# Sequence changes in a nanobody against a DUF3848 domain-containing protein

The target is a DUF3848 domain-containing protein from *Agathobacter rectalis*.

Target sequence: MDENVIEIKKQVRKVIELLEQRIILEPNRPILKTLYDRYMKAEEIISSNEDISKIMISGGCRAYLDAFSDYMNPLLGEMDKAEKMLSNLKK

Starting nanobody (VHH), numbered sequentially rather than by an antibody scheme: QVQLQESGGGLVQAGGSLRLSCKASGINSGFIRATWYRQAPGKERELVALIRDPDQSATVDSVKGRFTISRDNVQNTVYLEMNNLKPEDTAVYYCNAFLEGVDRRYWGQGTQVTVSS

The two are predicted to dock like this:
């Protein structure tokens, strides 16, 4: 597995963990469920060696900020890292 | 070999109850994080409930108060207790789990739940 693919897989899993923590605290926020489903699908795609162009996590930070105002939340930072890693892989 | 196997699905009348089980085999460690998903025909897979260590859990609004997720780490099993079932709960239910120590995520093959009116 490509070194960059290993790293984005780790980053995606980190985002999933933070989303799970947030969903436990705020189970009634549809945007958290949407982001969680996107990241779960992303991990599936990476783990199955599917075409990474099918990963649909881009725009998640914007979607988060449309629904929340906690700009310093660690979840937002980790999503930003994942989106940047994906952009670099797609070239 | 590590496997997740769902069981406990079936046909039930509206208002009835079922308990789904998701058993992990091929390991001795317990579940760290587990999730139940469901997928109805022609629809996207959707989150239903999740549980994580230490014993924190959540359910989505559509099943709040009716479904309960729990686990038994001695038996390596996660449960979804489903009460007051409705026809809209009809779906294939999938369990997903992340197991500490093996650093891998696993899916079961699913169990069918059909709720008749």

All structures and binding effects described here are computed, and none has been measured.

## Variant 1

Thr35Trp + Leu50Trp + Asn96Arg ranks far lower than its parent, the starting nanobody. In the parent, Thr35 (CDR1) hydrogen-bonds to target Tyr36, Leu50 (CDR2) rests against target Ile23 and Ile24, and Asn96 (CDR3) grazes target Met40. The variant cannot be placed reliably on the target. Every replacement is larger, so crowding is a plausible cause.

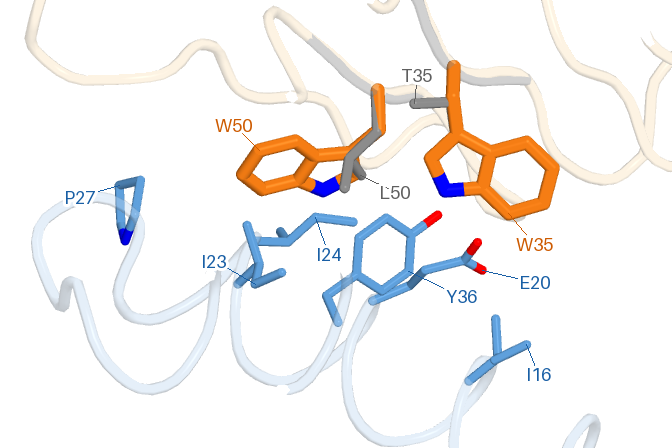
Leu50Trp and Thr35Trp overlaid on the parent's pose, with old side chains gray, new ones orange and target residues, including Ile23, Ile24 and Tyr36, blue. Each close-up shows one of several predicted models, with close polar atoms joined by dashes; some don't hold up in repeat predictions, and the text doesn't count them.

## Variant 2

Thr35Val + Arg52Gln leaves predicted binding about the same and is not adopted. Valine cannot hydrogen-bond to target Tyr36, and Gln52 (CDR2) only brushes target Gln21, where arginine lay against both Gln21 and Ile24. The binder shifts and sheds some other packing, but its framework Tyr37 now hydrogen-bonds to target Tyr36, and its Arg33 to the backbone of target Glu17. These gains may offset the losses.

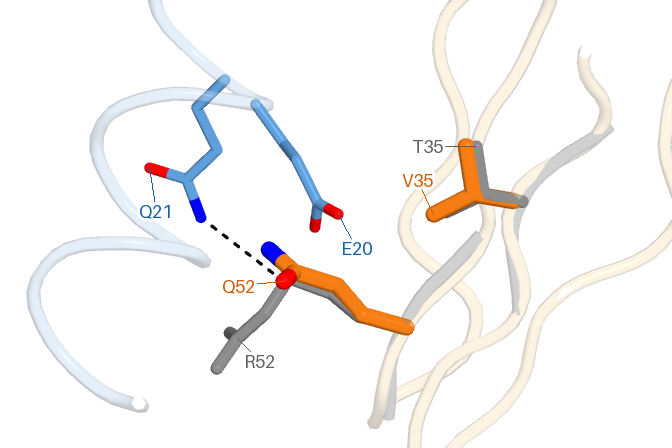
Arg52Gln and Thr35Val near target Glu20 and Gln21, with the parent overlaid on the new pose.

## Variant 3

With Arg52Tyr + Asp103Phe, the modelled interaction gets much weaker. The parent's Arg52 lies against target Gln21 and Ile24, while its Asp103 (CDR3) forms a salt bridge with target Arg13. Phenylalanine cannot supply that charge pairing, but no dependable pose emerges to show which aromatic ring is the greater problem.

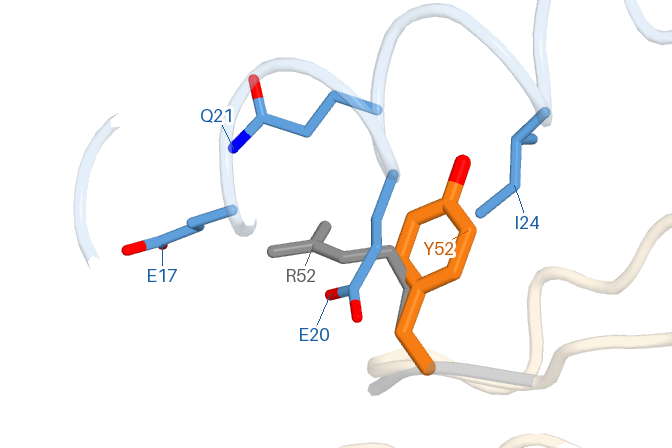
Arg52Tyr on the parent's pose, near target Glu17, Glu20, Gln21 and Ile24.

## Variant 4

Arg33Lys + Arg52Thr ranks about level with the parent, which is retained. Lys33 (CDR1) preserves the salt bridge that arginine made to target Glu20. Thr52 stays against target Ile24 and exchanges contact with Gln21 for Glu20. This suggests that another positive side chain can serve at binder position 33, and that position 52 does not need a long one.

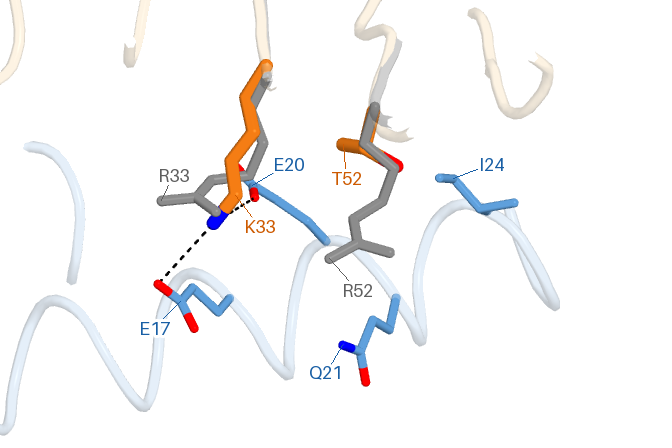
Arg33Lys and Arg52Thr beside target Glu17, Glu20, Gln21 and Ile24.

## Variant 5

Ser57Gly + Arg105Lys is predicted to bind worse. Ser57 (CDR2) makes only glancing contact with target Ile24, whereas Arg105 (CDR3) lies across target Met40 and Glu43 and pairs with the latter's charge. The variant's placement is uncertain. Lysine may lack the reach and hydrogen-bonding range of arginine, although glycine could also loosen CDR2.

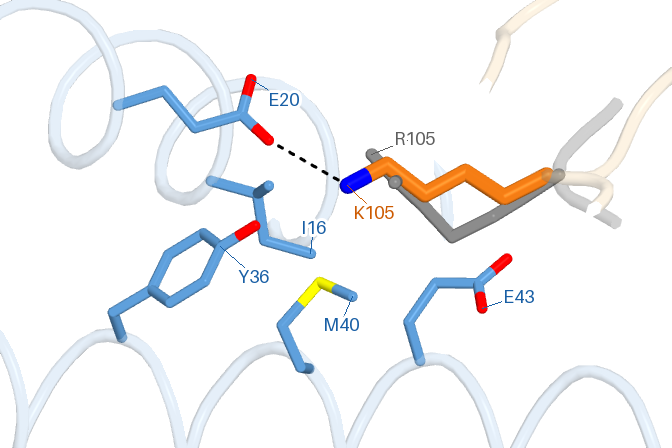
Arg105Lys among target Glu20, Tyr36, Met40 and Glu43.

## Variant 6

The modelled interface deteriorates sharply with Leu50His + Ser57Phe + Phe98Trp. In the parent, Leu50 covers target Ile23 and Ile24, Ser57 borders that patch, and Phe98 (CDR3) leans on target Arg13. No trustworthy pose results. A polar histidine may suit the isoleucines poorly, and the added bulk at the other positions may not fit.

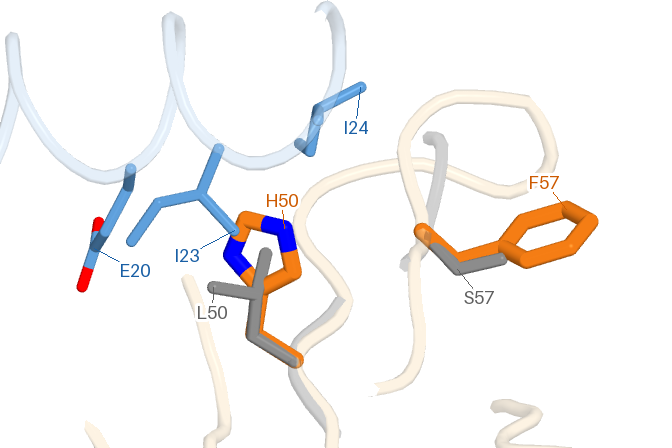
Leu50His and Ser57Phe on the parent's pose, near target Glu20, Ile23 and Ile24.

## Variant 7

Thr59Ser + Arg105Lys ranks lower. The parent's Thr59 (CDR2) scarcely reaches target Pro27, while Arg105 engages target Met40 and Glu43; the new contacts cannot be assigned. Variant 5 shares the lysine and fares similarly, which points to a preference for arginine beyond its charge, without isolating the effect.

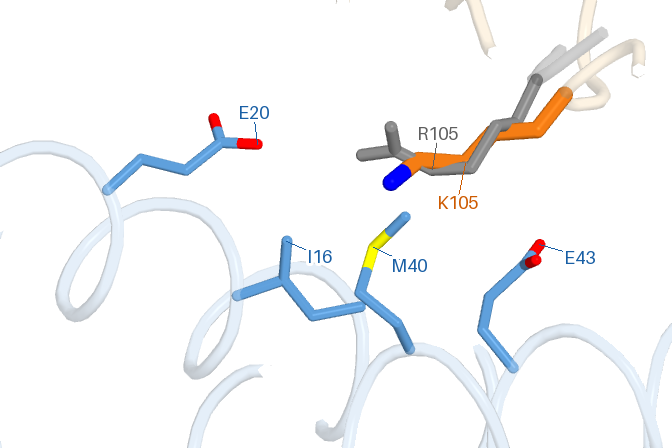
Arg105Lys with target Ile16, Glu20, Met40 and Glu43.

## Variant 8

Gln56Asn + Ser57Asp + Asn96Arg is predicted to destabilize the complex greatly. Gln56 (CDR2) originally rests on target Ile24, with Ser57 alongside, and Asn96 just reaches target Met40. The variant has no well-defined binding geometry. Placing charges beside these hydrophobic residues may be costly, and Arg96 could crowd the interface, as suspected in variant 1.

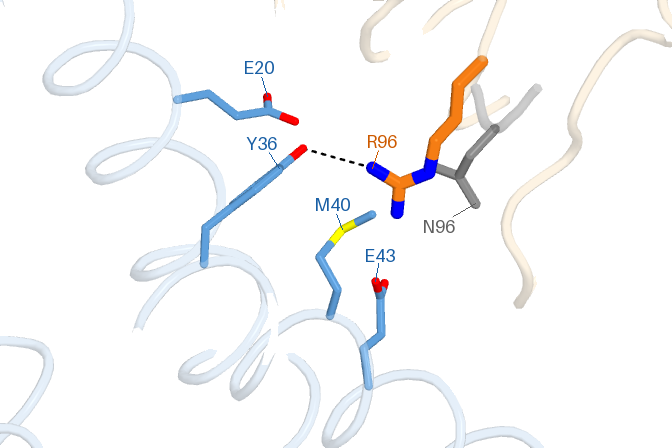
Asn96Arg near target Glu20, Tyr36, Met40 and Glu43.

## Variant 9

The modelled interaction gets weaker with Ala58Lys + Asp103Ser. The small Ala58 (CDR2) sits against target Ile24, where a long, charged lysine is probably awkward. Serine, meanwhile, cannot reproduce the salt bridge from Asp103 to target Arg13. Either change could be responsible, and the pose is too uncertain to tell.

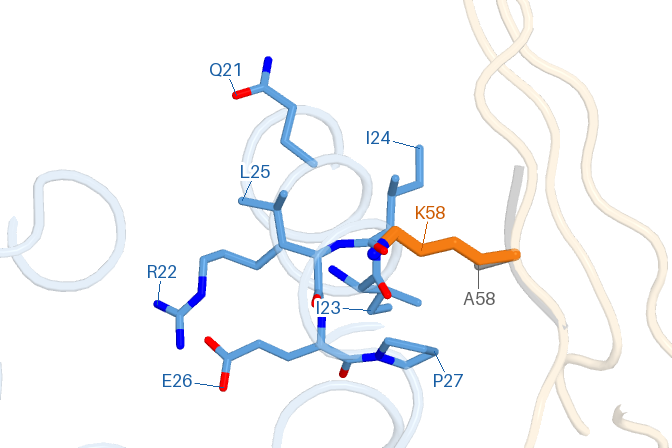
Ala58Lys on the parent's pose, beside the target stretch from Gln21 to Pro27.

## Variant 10

Arg33Tyr + Leu50Met + Asp103Gln is predicted to bind far worse. It removes the charges that pair Arg33 with target Glu20 and Asp103 with target Arg13, and substitutes a more flexible side chain for the leucine on target Ile23 and Ile24. Lost charge complementarity is a reasonable inference, though there is no reliable pose to confirm it.

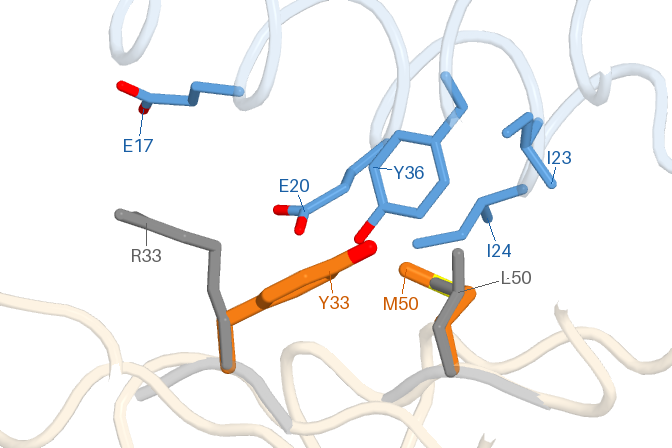
Arg33Tyr and Leu50Met on the parent's pose, near target Glu17, Glu20, Ile23 and Ile24.

## Variant 11

Leu50Pro + Arg52His + Asp103Ile ranks much lower. Leu50 and Arg52 both contact target Ile24 in the parent, and Asp103 pairs with target Arg13. The variant finds no convincing placement. Proline may distort the strand leading into CDR2, and isoleucine offers the target's arginine no countercharge.

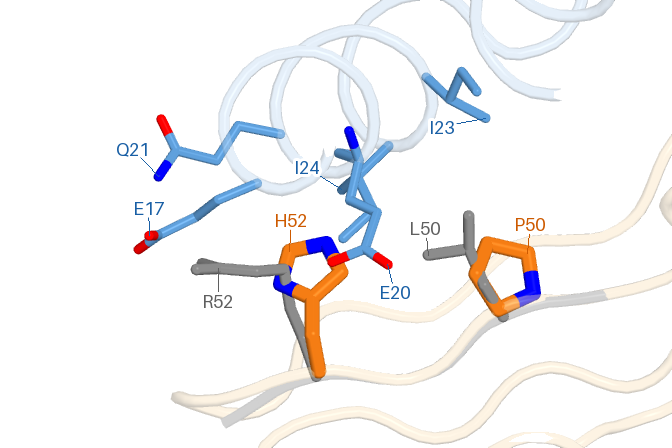
Leu50Pro and Arg52His on the parent's pose, near target Glu20, Gln21, Ile23 and Ile24.

## Variant 12

With Asp103Tyr + Arg105Lys, the modelled interface deteriorates. Both CDR3 positions form salt bridges in the parent, Asp103 to target Arg13 and Arg105 to target Glu43. The new contacts are unresolved, but the result agrees with earlier variants that lose the acid or shorten the arginine.

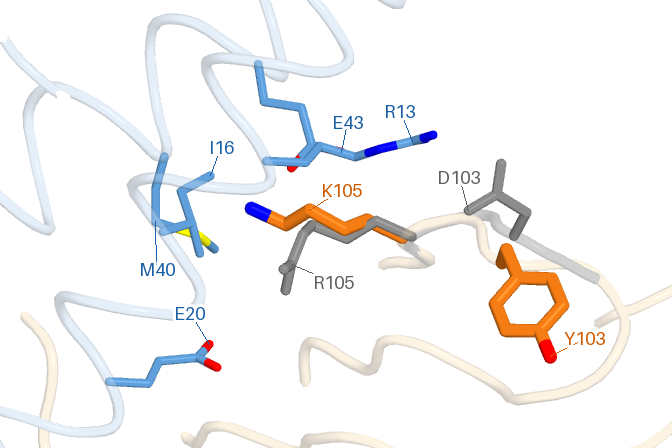
Arg105Lys and Asp103Tyr on the parent's pose, near target Arg13, Met40 and Glu43.

## Variant 13

Gly30Arg + Arg52Thr + Val102Glu is predicted to bind far better and becomes the parent. Position 30 (CDR1) has no persistent target contact before or after. Thr52 keeps target Ile24 but gives up Gln21, and Glu102 (CDR3) just reaches target Arg13, where valine had no lasting contact. Binder Arg105 trades its salt bridge with target Glu43 for a backbone hydrogen bond.

These contacts do not explain so large a gain. Glu102 may add attraction toward target Arg13, and Arg52Thr gave no advantage in the combination of variant 4, but no single change can be credited.

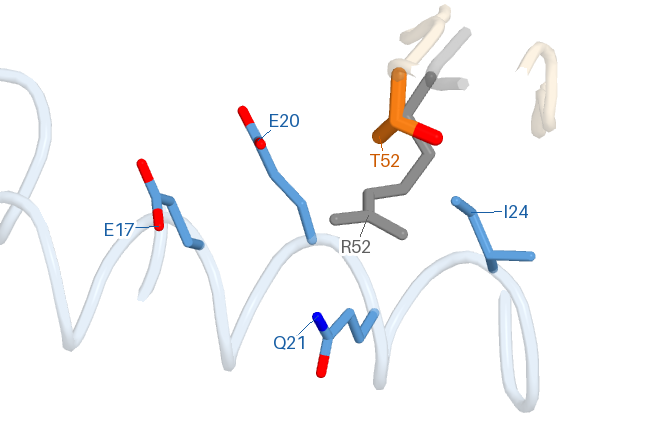
Arg52Thr beside target Glu17, Glu20, Gln21 and Ile24.

## Variant 14

The modelled interaction gets stronger with Ile32Val + Pro54Asp, and both changes join those of variant 13 in the new parent. Neither position 32 (CDR1) nor position 54 (CDR2) touches the target consistently, with either the old or the new side chain. An effect on loop shape or overall charge is possible, but the contacts offer no explanation.

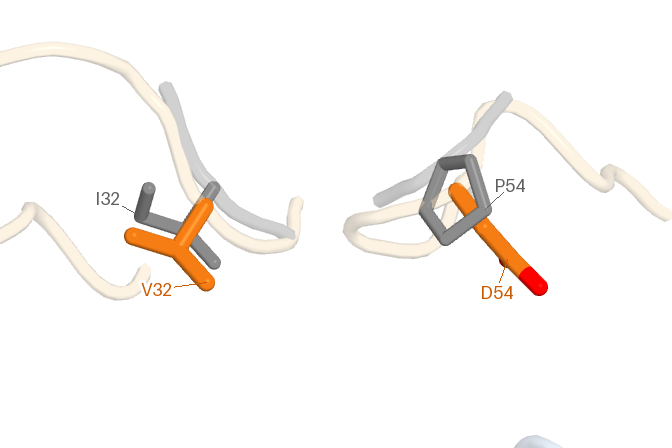
Ile32Val and Pro54Asp, with no target residue close enough to be drawn.

## Variant 15

Leu50Phe + Thr52Arg + Asn96Ser ranks far lower than the updated parent. Phe50 retains target Glu20 and Ile24 but loses Ile23. Arg52 leaves target Ile24 and only skims Glu17 and Gln21, while Ser96 lacks the packing that Asn96 now makes against target Met40.

Elsewhere, binder Phe98 gains contact with target Glu43, but Arg33 loses a salt bridge to target Glu17, and binder Thr35 and Tyr37 lose hydrogen bonds to target Tyr36 and Asp37, respectively. Altered packing appears to disturb polar contacts beyond the changed sites.

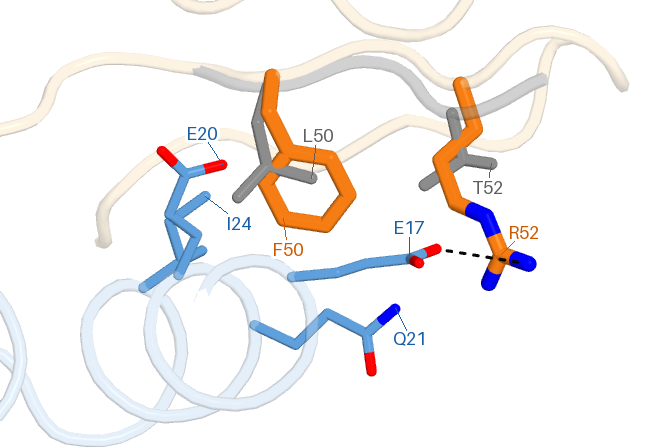
Leu50Phe and Thr52Arg near target Glu17, Glu20, Gln21 and Ile24, with the parent overlaid on the new pose.

## Variant 16

Ser57Ala + Asn96Phe + Asp103Gln is predicted to destabilize the complex severely. In this parent, Ser57 grazes target Ile24, Asn96 lies against target Met40, and Asp103 holds target Lys9 through a salt bridge and a backbone hydrogen bond. The variant's pose is undetermined. Phenylalanine may be too large despite its chemical match to methionine, and glutamine lacks the charge to pair with lysine.

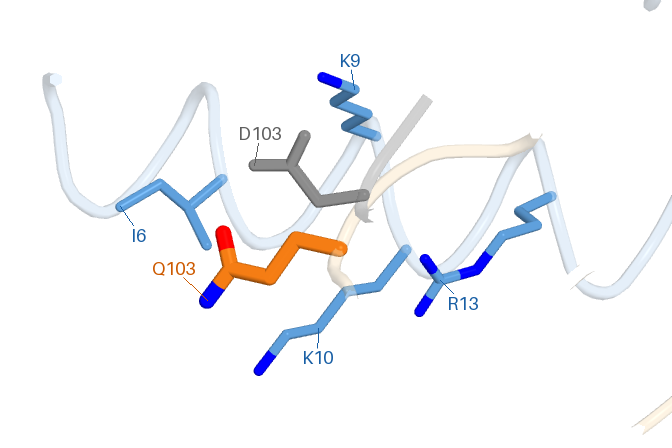
Asp103Gln near target Ile6, Lys9, Lys10 and Arg13.

## Variant 17

With Ala58Lys + Phe98Tyr, the modelled interaction gets much weaker. Tyr98 stays on target Arg13 and adds packing and a hydrogen bond with target Glu43, but Lys58 only brushes target Gln21 and Ile24, where alanine sat against Ile24. The binder shifts: its Arg33 loses the salt bridge to target Glu17, its Thr35 loses the hydrogen bond to target Tyr36, and its Tyr37 switches from target Asp37 to Tyr36. The lysine, shared with variant 9, may displace the binder at a cost that the new contacts cannot repay.

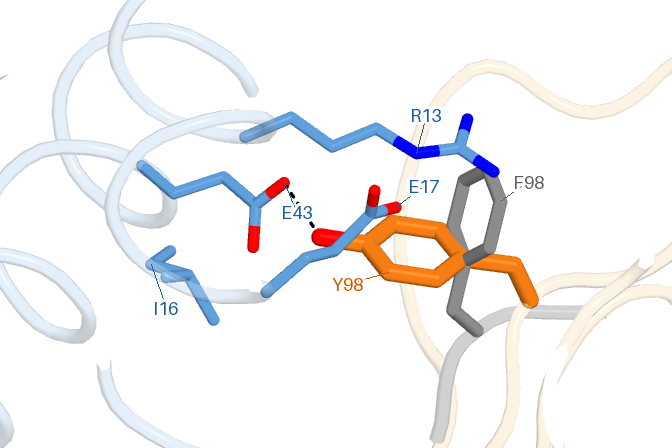
Phe98Tyr among target Arg13, Ile16, Glu17 and Glu43.

## Variant 18

Arg33Glu + Phe98Gln + Asp103Leu is predicted to bind much worse. The parent's Arg33 bridges target Glu17 and Glu20, so a glutamate there would probably be repelled. The other changes remove the ring resting on target Arg13 and the acid paired with target Lys9. No credible pose remains in which to examine these effects.

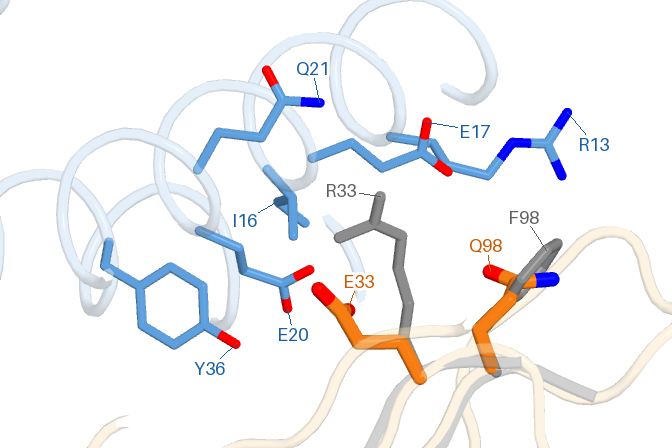
Arg33Glu and Phe98Gln on the parent's pose, near target Arg13, Glu17 and Glu20.

## Variant 19

The modelled interface deteriorates greatly with Arg33Tyr + Gln56Glu. Tyr33 lies against target Glu17 and Glu20 and hydrogen-bonds to the latter, but cannot form arginine's salt bridges. Glu56 loses the contact that glutamine had with target Ile24. The pose moves, and binder Thr35 and Tyr37 give up their hydrogen bonds to target Tyr36 and Asp37, although Tyr37 finds other partners and binder Glu44 pairs with target Lys33. Removing a positive charge and adding a negative one probably suits this acidic helix poorly.

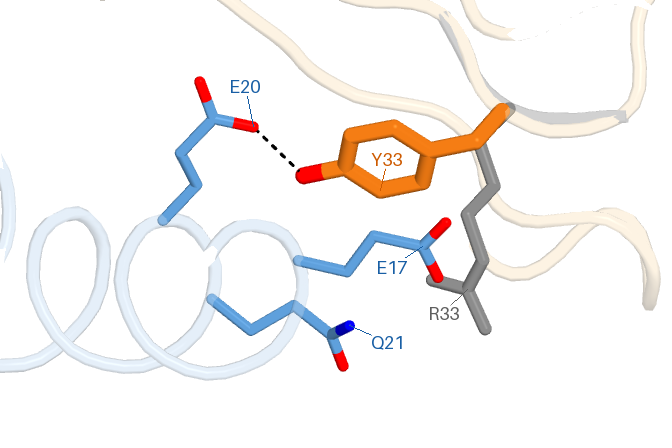
Arg33Tyr near target Glu17, Glu20 and Gln21, with the parent overlaid on the new pose.

## Final design and what the predictions favor

The best design is variant 14, which carries Gly30Arg + Ile32Val + Arg52Thr + Pro54Asp + Val102Glu and ranks far higher than the starting nanobody.

Final sequence: QVQLQESGGGLVQAGGSLRLSCKASGINSRFVRATWYRQAPGKERELVALITDDDQSATVDSVKGRFTISRDNVQNTVYLEMNNLKPEDTAVYYCNAFLEGEDRRYWGQGTQVTVSS

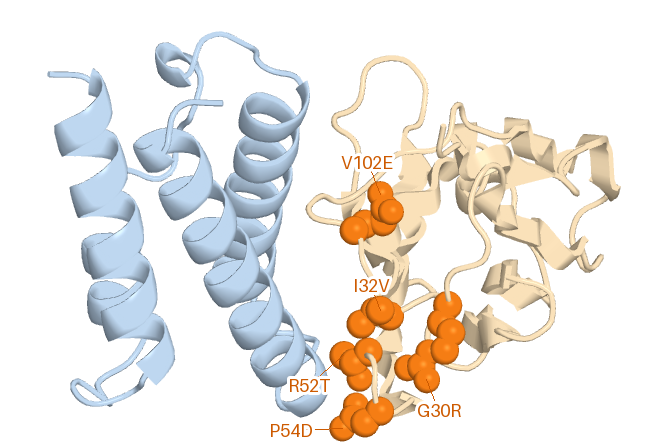
The whole final complex, with the target pale blue, the binder pale orange and side chains that differ from the start as orange spheres.

The predictions favor a binder that matches the charges along the target's helices. Binder position 33 should be positive to meet target Glu17 and Glu20, with arginine retained and lysine tolerated in one combination. Asp103 suits the basic patch of target Lys9 and Arg13, with Phe98 lying on that arginine. At binder position 105, arginine appears preferable to lysine; in the final model it covers target Met40 and Glu43 and pairs with Glu20.

Around target Ile23 and Ile24, the favored binder surface consists of the small to medium, uncharged Leu50, Thr52, Gln56 and Ala58, while the compact Asn96 fits against target Met40. Binder Thr35 and Tyr37 provide hydroxyls for target Tyr36 and Asp37, although valine at position 35 is tolerated in variant 2. The framework also contributes Leu47 against target Lys33 and Tyr36, and Arg45 and Trp107 against target Glu44.

The predictions disfavor replacing binder Leu50 or Asn96, removing the charge at 33 or 103, and placing lysine at 58 or 105. Because every variant combines changes, these preferences are inferred from recurring patterns. The predicted gains come from variants that leave these residues intact and mostly alter loop positions with little or no direct contact with the target.